# Nanobody substitutions against a VapC toxin

The target was a bacterial VapC family toxin from a type II toxin-antitoxin system.

Target sequence: MRYLLDTHAFLWFITNDKRLSETAHRIIRDRNNEIFFSAASAWEISIKTALGRLSIEGDLEPFLVGQLVENGFLSLPVTVPHAARVFTLPDIHKDPFDRILVSQAGTENMPLITRDPMVRQYDIEAVW

Starting nanobody, numbered sequentially along the chain: EVQLVESGGGLVQAGGSLRLSCVASGILSRLLSMAWYRQPPGNERDWVATIFRGLRDYADSVKGRFTVSRDNAKNTLYLQMNSLEPEDTATYYCWDNDRFIWGQGTLVTVSS

Structure prediction before any mutation:
């Protein structure tokens, strides 16, 4: 099965944070699953780092790439269809990063791994 | 057996600073994921900060004011708290994400 990580799920998984659900943890660790990390999440993390909400010793890009390799996560680029289809989403989220992830999940037919209960209001599959 | 002991709490005026310490005894991996939580009076424990290798992540309520750090040689986790507000009043706990161990807690009281 193919799954798309939201940004918090990625951060909570790599830190082994207790806020990650047992279901999400099992899905991400299952070697039969393909786990995707969006370029949009990388961009969101970059903004958090610039704002001082998150800090990385050294450069952010090598850290993120290293975590993808270490955990066997696949990169998901943001395509023109992904970005343009955000226009078709109902006005549920205001955060552009949440909206692009929902668009990617719908476009790629991947369940989104997310704790956000508001994602259930979109016509996509969410798991937690 | 691994134990976590926090210290450095106390009474401080608003705008002040404190540094909390969490000393780990026993076997502690330098690659452990460690966190600070706080429990305001009459409330649940809220996540404050996480340190994992070179990554440090913070709750929105403490961003820019708190800094988590670690000294692996001393098996000690730190929380530097600046610009303290009355809302920061809580018992602060360190937490080991890998071993699921809480510390005993240290009380921080911020007076106006």
């Amino acid at each position: 099965m193919r799954y798309l990580l939201d940004t918090h799920a990625f951060l909570w998984f790599i830190t082994n944070d207790k806020r990650l659900s047992e279901t999400a943890h099992r899905i991400i660790r299952d070697r039969n699953n393909e786990i995707f990390f969006s370029a949009a999440s990388a961009w969101e993390i970059s903004i958090k780092t610039a704002l001082g909400r998150l800090s990385i010793e050294g450069d952010l890009e090598p850290f993120l790439v290293g975590q993808l390799v270490e955990n066997g996560f696949l990169s998901l680029p943001v395509t023109v269809p992904h970005a343009a289809r955000v226009f078709t989403l109902p006005d549920i989220h205001k955060d552009p990063f949440d909206r692009i992830l929902v668009s990617q999940a719908g476009t790629e037919n991947m369940p989104l791994i997310t704790r956000d209960p508001m994602v259930r209001q979109y016509d996509i599959e969410a798991v937690w | 057996e691994v134990q976590l002991v926090e210290s450095g709490g106390g009474l401080v005026q608003a705008g002040g600073s404190l540094r909390l310490s969490c000393v780990a005894s026993g076997i502690l991996s330098r690659l452990l994921s460690m966190a600070w939580y706080r429990q305001p009076p009459g409330n649940e424990r809220d996540w404050v900060a996480t340190i994992f290798r070179g990554l440090r992540d913070y709750a929105d309520s403490v961003k820019g004011r708190f800094t988590v750090s670690r000294d692996n040689a001393k098996n000690t986790l730190y929380l530097q708290m600046n610009s303290l507000e009355p809302e920061d009043t809580a018992t602060y706990y360190c937490w080991d994400n890998d071993r699921f161990i809480w510390g005993q807690g240290t009380l921080v009281t911020v007076s106006s």

All structures and outcomes here were computed, and none was confirmed by experiment.

## 1. p.Leu55Ile

We began in the nanobody's CDR2, where Leu55 nestled against the target's Leu54, Ile56 and Phe63. With isoleucine there, the variant scored far below the starting design, our reference. No reliable pose emerged. Isoleucine branches closer to the backbone, which may have fitted poorly in these surroundings.

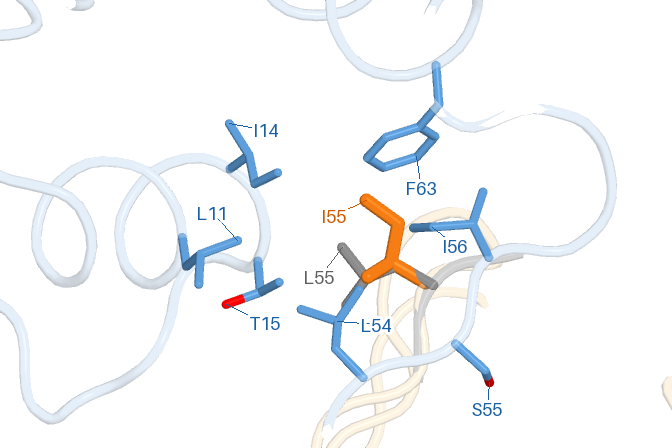
The p.Leu55Ile variant is laid onto the reference pose near target Leu54, Ile56 and Phe63, with the old side chain gray, the new one orange and target residues blue. Throughout, dashed lines are the polar contacts of just the one model drawn; the text follows the consensus of the predictions, so the two can differ.

## 2. p.Arg56Phe

Next door, CDR2's Arg56 shared a backbone hydrogen bond with target Ser55. Phenylalanine sharply reduced predicted binding, leaving the complex uncertain. A backbone bond alone does not explain that, but perhaps a flexible, charged chain suited this spot better than a ring.

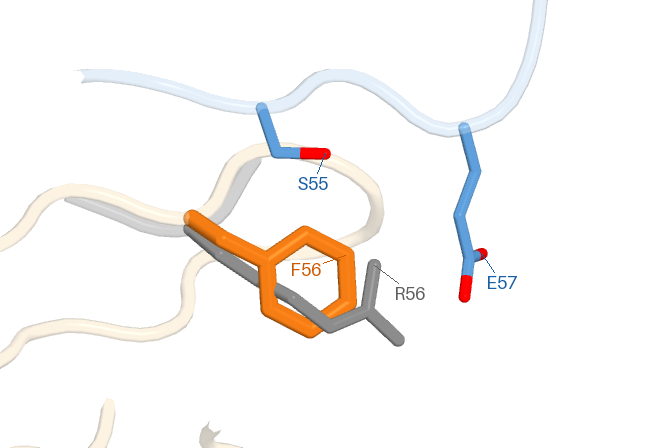
Here is p.Arg56Phe beside target Ser55 and Glu57.

## 3. p.Phe52Thr

Phe52, also in CDR2, rested on the target's helical Ile14 and Thr15. The threonine variant scored far below the reference and could not be placed with confidence. A small polar side chain probably could not cover the surface that the ring had.

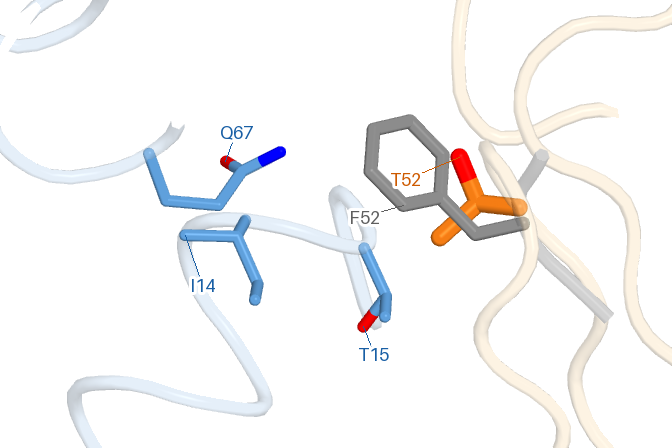
This view shows p.Phe52Thr with target Ile14, Thr15 and Gln67.

## 4. p.Asn97His

Over in CDR3, Asn97 lay against target Asn16 and made a backbone hydrogen bond to it. Predicted binding was greatly reduced with histidine. The model settled on no convincing pose, possibly because the bulkier ring disturbed a close polar fit.

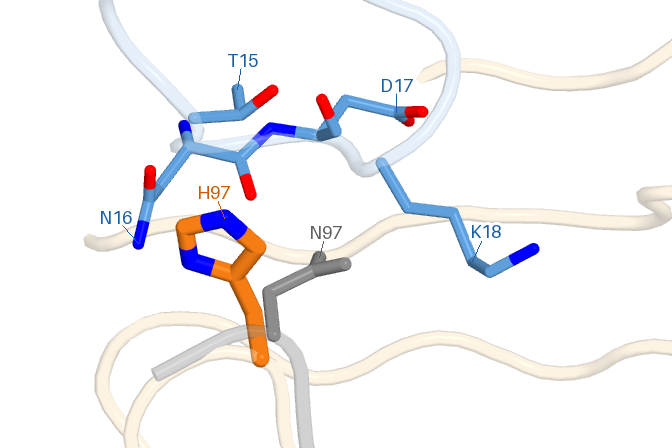
The p.Asn97His variant is overlaid on the reference pose near target Asn16.

## 5. p.Arg56Thr

We returned to nanobody Arg56 and its backbone bond with target Ser55, this time with threonine. The variant scored far below the reference, with no dependable pose. Since both a ring and a small polar group had fared badly, something about arginine's own side chain seemed to matter.

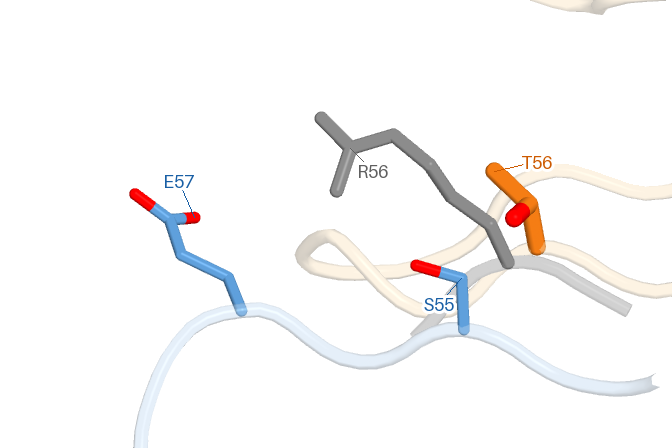
Target Ser55 and Glu57 appear beside p.Arg56Thr.

## 6. p.Ser29Gly

Ser29 in CDR1 had no lasting contact with the target. Swapping it for glycine left predicted binding essentially unchanged. Glycine made no steady contact either, so the position probably lay outside the interface. We kept serine.

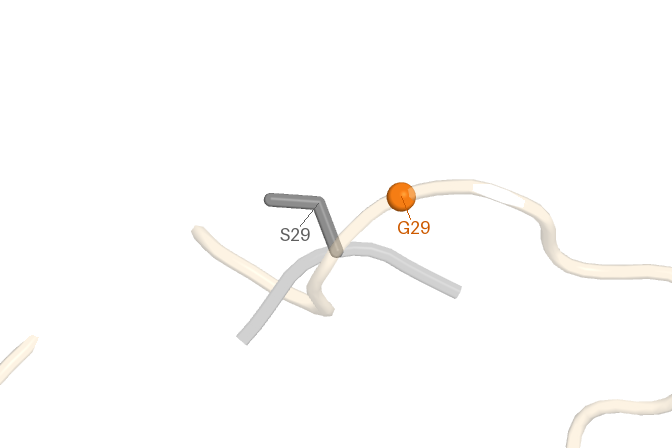
This is p.Ser29Gly, with no target residue near enough to draw.

## 7. p.Asp57Leu

CDR2's Asp57 formed a salt bridge with target Lys48 and touched target Leu54. With leucine in its place, predicted binding improved, and this variant became the reference.

The salt bridge was gone, while the contact with Leu54 remained. Why might that trade pay? Burying a charge against a nonpolar neighbor costs it water, and leucine could presumably cover Leu54 without that penalty.

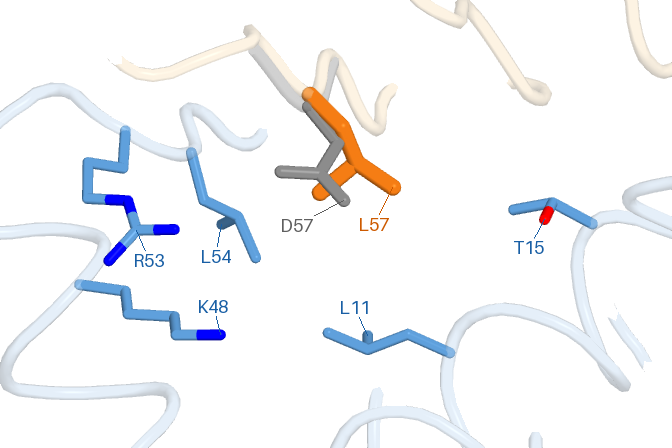
We see p.Asp57Leu among target Lys48, Arg53 and Leu54.

## 8. p.Arg53Leu and p.Asn97Ser

This variant altered CDR2's Arg53, which paired with target Glu70, and CDR3's Asn97, which bonded to target Asn16. It scored far below the reference, and its placement was unreliable. Leucine cannot form a salt bridge and serine is shorter than asparagine, so either substitution could have been responsible.

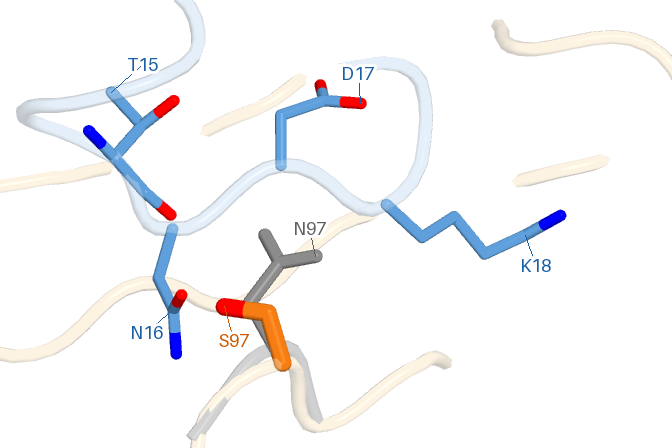
The p.Asn97Ser substitution is shown on the reference pose near target Asn16.

## 9. p.Phe52Val and p.Gly54Arg

In the reference, nanobody Phe52 now touched target Ile14, Thr15 and Phe63, while CDR2's Gly54 shared a backbone bond with target Glu57. Together, valine at 52 and arginine at 54 reduced predicted binding.

Arg54 kept the backbone bond and leaned on target Ile56 and Glu57, and nanobody Asp98 gained a hydrogen bond to Asn16. But Val52 reached only Thr15, and nanobody Leu55 lost touch with Ile56. The lost nonpolar packing may have outweighed the gains, though the substitutions were not separated.

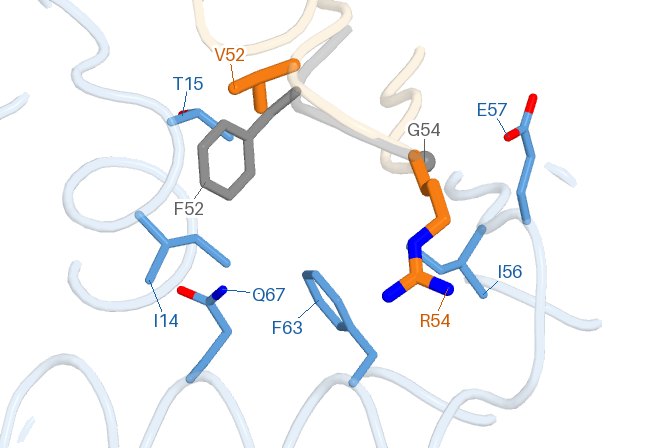
Both p.Phe52Val and p.Gly54Arg appear with target Ile14, Thr15, Ile56, Glu57 and Phe63.

## 10. p.Thr50Lys and p.Arg53Val

Within CDR2, Thr50 sat against target Thr15, and Arg53 bridged to target Glu70. Replacing them with lysine and valine greatly reduced predicted binding. No trustworthy complex came out. Lysine may have crowded Thr15, or the missing salt bridge may have been enough.

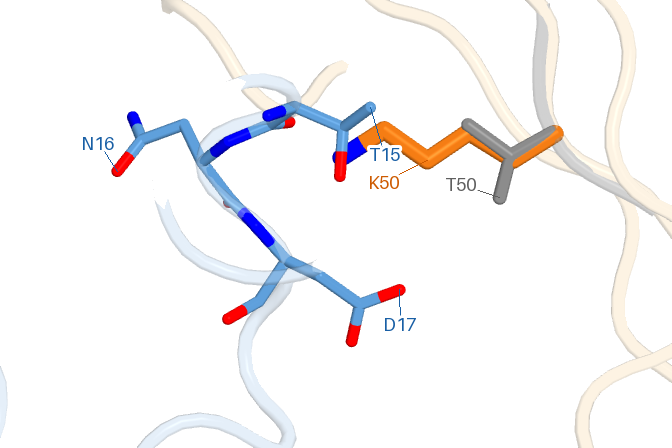
Laid onto the reference pose, p.Thr50Lys is drawn with target Thr15, Asn16 and Asp17.

## 11. p.Arg53Ile and p.Leu57Phe

Here isoleucine replaced nanobody Arg53, the partner of target Glu70, and phenylalanine replaced Leu57, which lay on target Leu54. The pair scored far below the reference and yielded no clear pose. Every nonpolar replacement of Arg53 had now fared badly, but always in company. The ring at 57 might also have been too large.

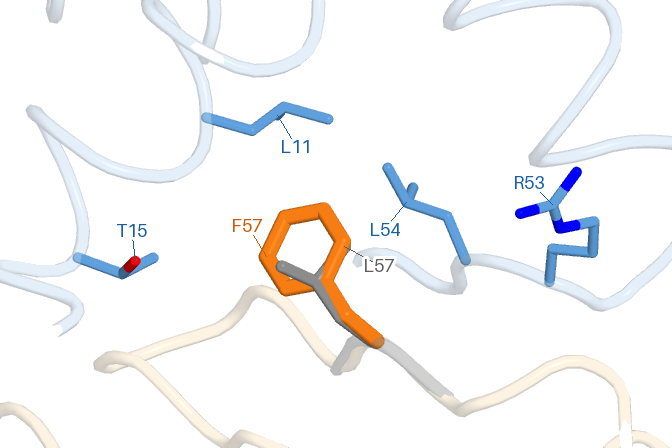
The p.Leu57Phe substitution is superimposed on the reference pose near target Arg53 and Leu54.

## 12. p.Gly54Val

Nanobody Gly54 offered the target only its backbone bond to Glu57. The valine variant scored above the reference and took its place.

Val54 preserved that bond and added packing against target Ile56, Glu57 and Phe63, while nanobody Tyr58 settled against target Arg53. A compact nonpolar side chain apparently filled space that glycine had left empty. The earlier arginine at this position had not reached Phe63.

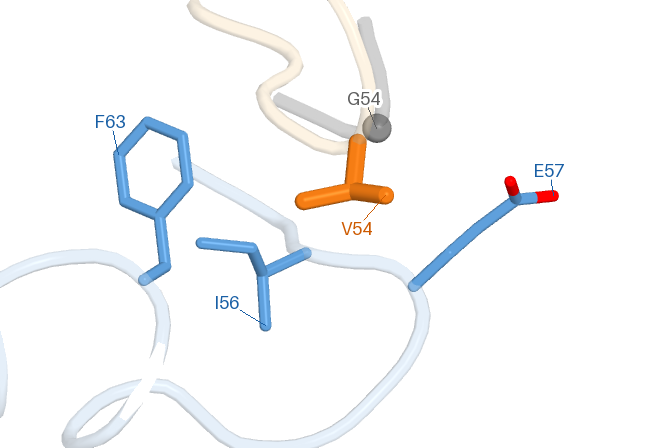
Target Ile56, Glu57 and Phe63 surround p.Gly54Val.

## 13. p.Phe52Leu and p.Asn97Asp

Nanobody Phe52 covered target Ile14, Thr15 and Phe63, and Asn97 still met target Asn16. With leucine and aspartate at these positions, predicted binding was heavily reduced. The pose became doubtful. Leucine offered less surface, and aspartate brought a negative charge near target Asp17; either might have hurt.

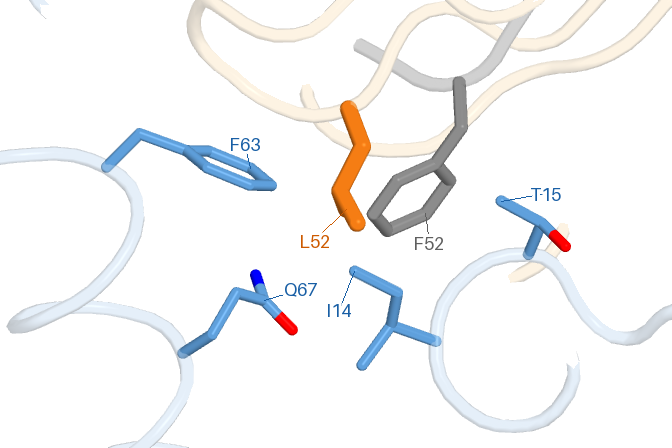
This close-up shows p.Phe52Leu with target Ile14, Thr15, Phe63 and Gln67.

## 14. p.Arg56Leu

By this stage, nanobody Arg56 lay along target Glu57 and formed a salt bridge with it, besides its backbone bond to Ser55. The leucine variant scored below the reference.

Leu56 retained the backbone bond and rested on Ser55, but lost Glu57. Nanobody Tyr58 also stopped packing against target Arg53. Losing the charge pair was a plausible cause.

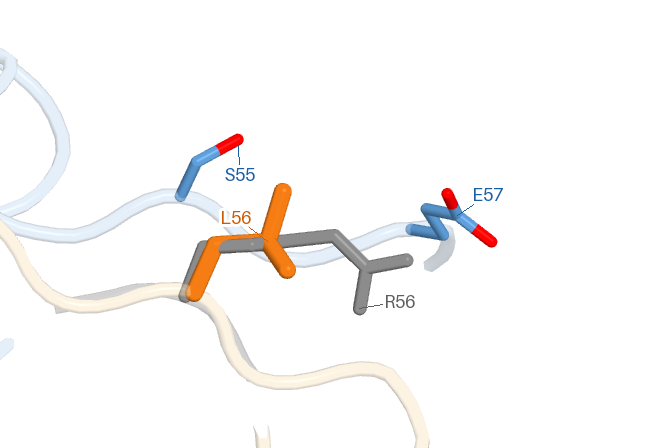
Here p.Arg56Leu is drawn with target Ser55 and Glu57.

## 15. p.Arg56Lys

What about lysine in place of nanobody Arg56, that same partner of target Ser55 and Glu57? Predicted binding was reduced.

Like leucine, Lys56 kept the backbone bond and leaned on Ser55 without engaging Glu57. So positive charge alone was not enough. Arginine's longer reach and broad, flat tip probably mattered.

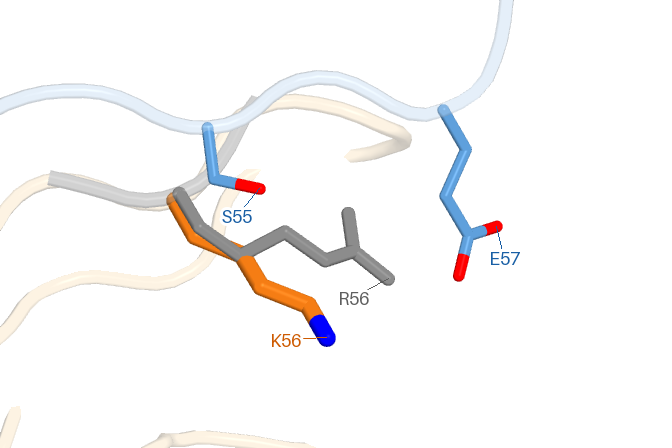
The p.Arg56Lys substitution sits beside target Ser55 and Glu57.

## 16. p.Phe52Trp and p.Leu55Ile

Nanobody Phe52 touched target Ile14, Thr15 and Phe63, and Leu55 now touched target Leu54 and Phe63. Tryptophan and isoleucine together improved predicted binding, giving us a new reference.

Trp52 kept the old ring's partners and extended to Gln67, while Ile55 exchanged Leu54 for Ile56. Elsewhere, nanobody Ser33 gained packing on Thr15, and Asp98 a hydrogen bond to Asn16. Remember that p.Leu55Ile alone had scored far below the starting design. Its changed neighbors may have accommodated it, or tryptophan may have offset its cost; we could not tell which.

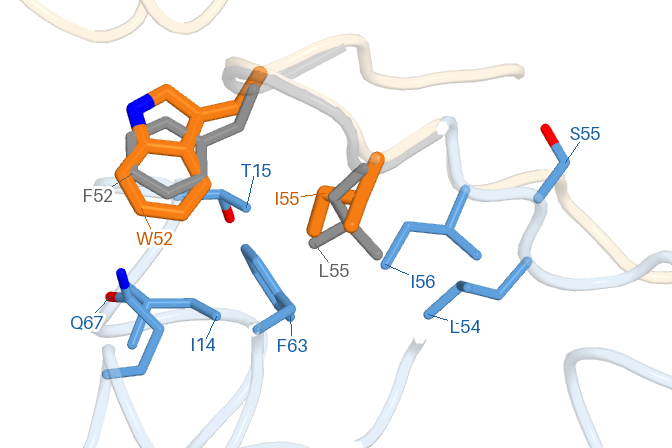
Together, p.Phe52Trp and p.Leu55Ile are shown with target Ile14, Thr15, Ile56, Phe63 and Gln67.

## 17. p.Leu57Val

Nanobody Leu57 still rested on target Leu54. Shortening it to valine produced a variant that scored far below the reference and had no credible pose. Being nonpolar was evidently insufficient: valine may have been too short, or its branch too near the backbone.

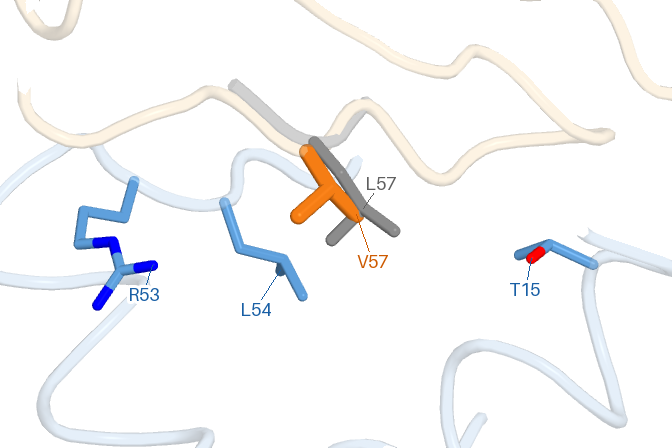
We see p.Leu57Val near target Thr15, Arg53 and Leu54.

## 18. p.Ile55Leu and p.Tyr58Met

Nanobody Ile55 contacted target Ile56 and Phe63, and CDR2's Tyr58 lay against target Arg53, sharing a backbone bond with it. Restoring leucine at 55 while putting methionine at 58 greatly reduced predicted binding.

Leu55 switched from Ile56 back to Leu54, and Met58 kept tyrosine's contacts. Such modest shifts did not explain so large a drop. An aromatic ring may have suited Arg53 better, but neither substitution was isolated.

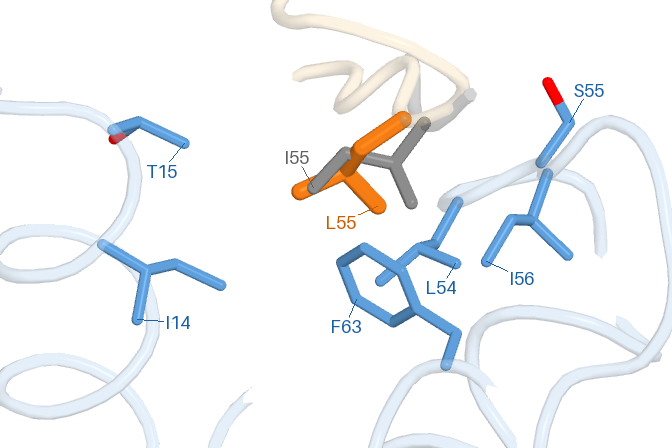
This view shows p.Ile55Leu among target Leu54, Ile56 and Phe63.

## What the target favored

The best design was variant 16, carrying p.Phe52Trp, p.Gly54Val, p.Leu55Ile and p.Asp57Leu, all in CDR2. It scored far above the start, with a confidently predicted interface.

Final sequence: EVQLVESGGGLVQAGGSLRLSCVASGILSRLLSMAWYRQPPGNERDWVATIWRVIRLYADSVKGRFTVSRDNAKNTLYLQMNSLEPEDTATYYCWDNDRFIWGQGTLVTVSS

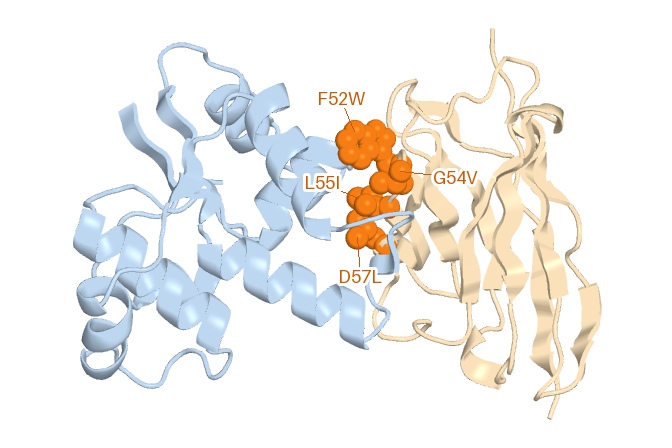
The whole final complex shows the target in pale blue, the nanobody in pale orange and the substituted side chains as orange spheres.

So what did the predictions favor? CDR2 ran alongside the target, with nanobody residues 54, 56 and 58 making backbone bonds to target Glu57, Ser55 and Arg53. Around those bonds, the predictions preferred closely fitted nonpolar side chains: a large aromatic at 52 over Ile14, Thr15 and Phe63, valine at 54 against Ile56 and Phe63, and leucine at 57 on Leu54. Isoleucine at 55 appeared in an improved design only alongside Trp52 and Val54.

They also favored keeping nanobody Arg56 for target Glu57, and Asn97 for target Asn16. Retaining Thr50, Arg53 and Tyr58 looked prudent, though these were changed only in pairs. The nanobody's Tyr37, Trp95 and Trp102 packed against target Lys18, and Trp47 against Arg19, all untested.

The moves to avoid, by these predictions, were shrinking positions 52 or 57, giving up the arginines facing the target's glutamates, and assuming that a chemically similar residue would fit the same way.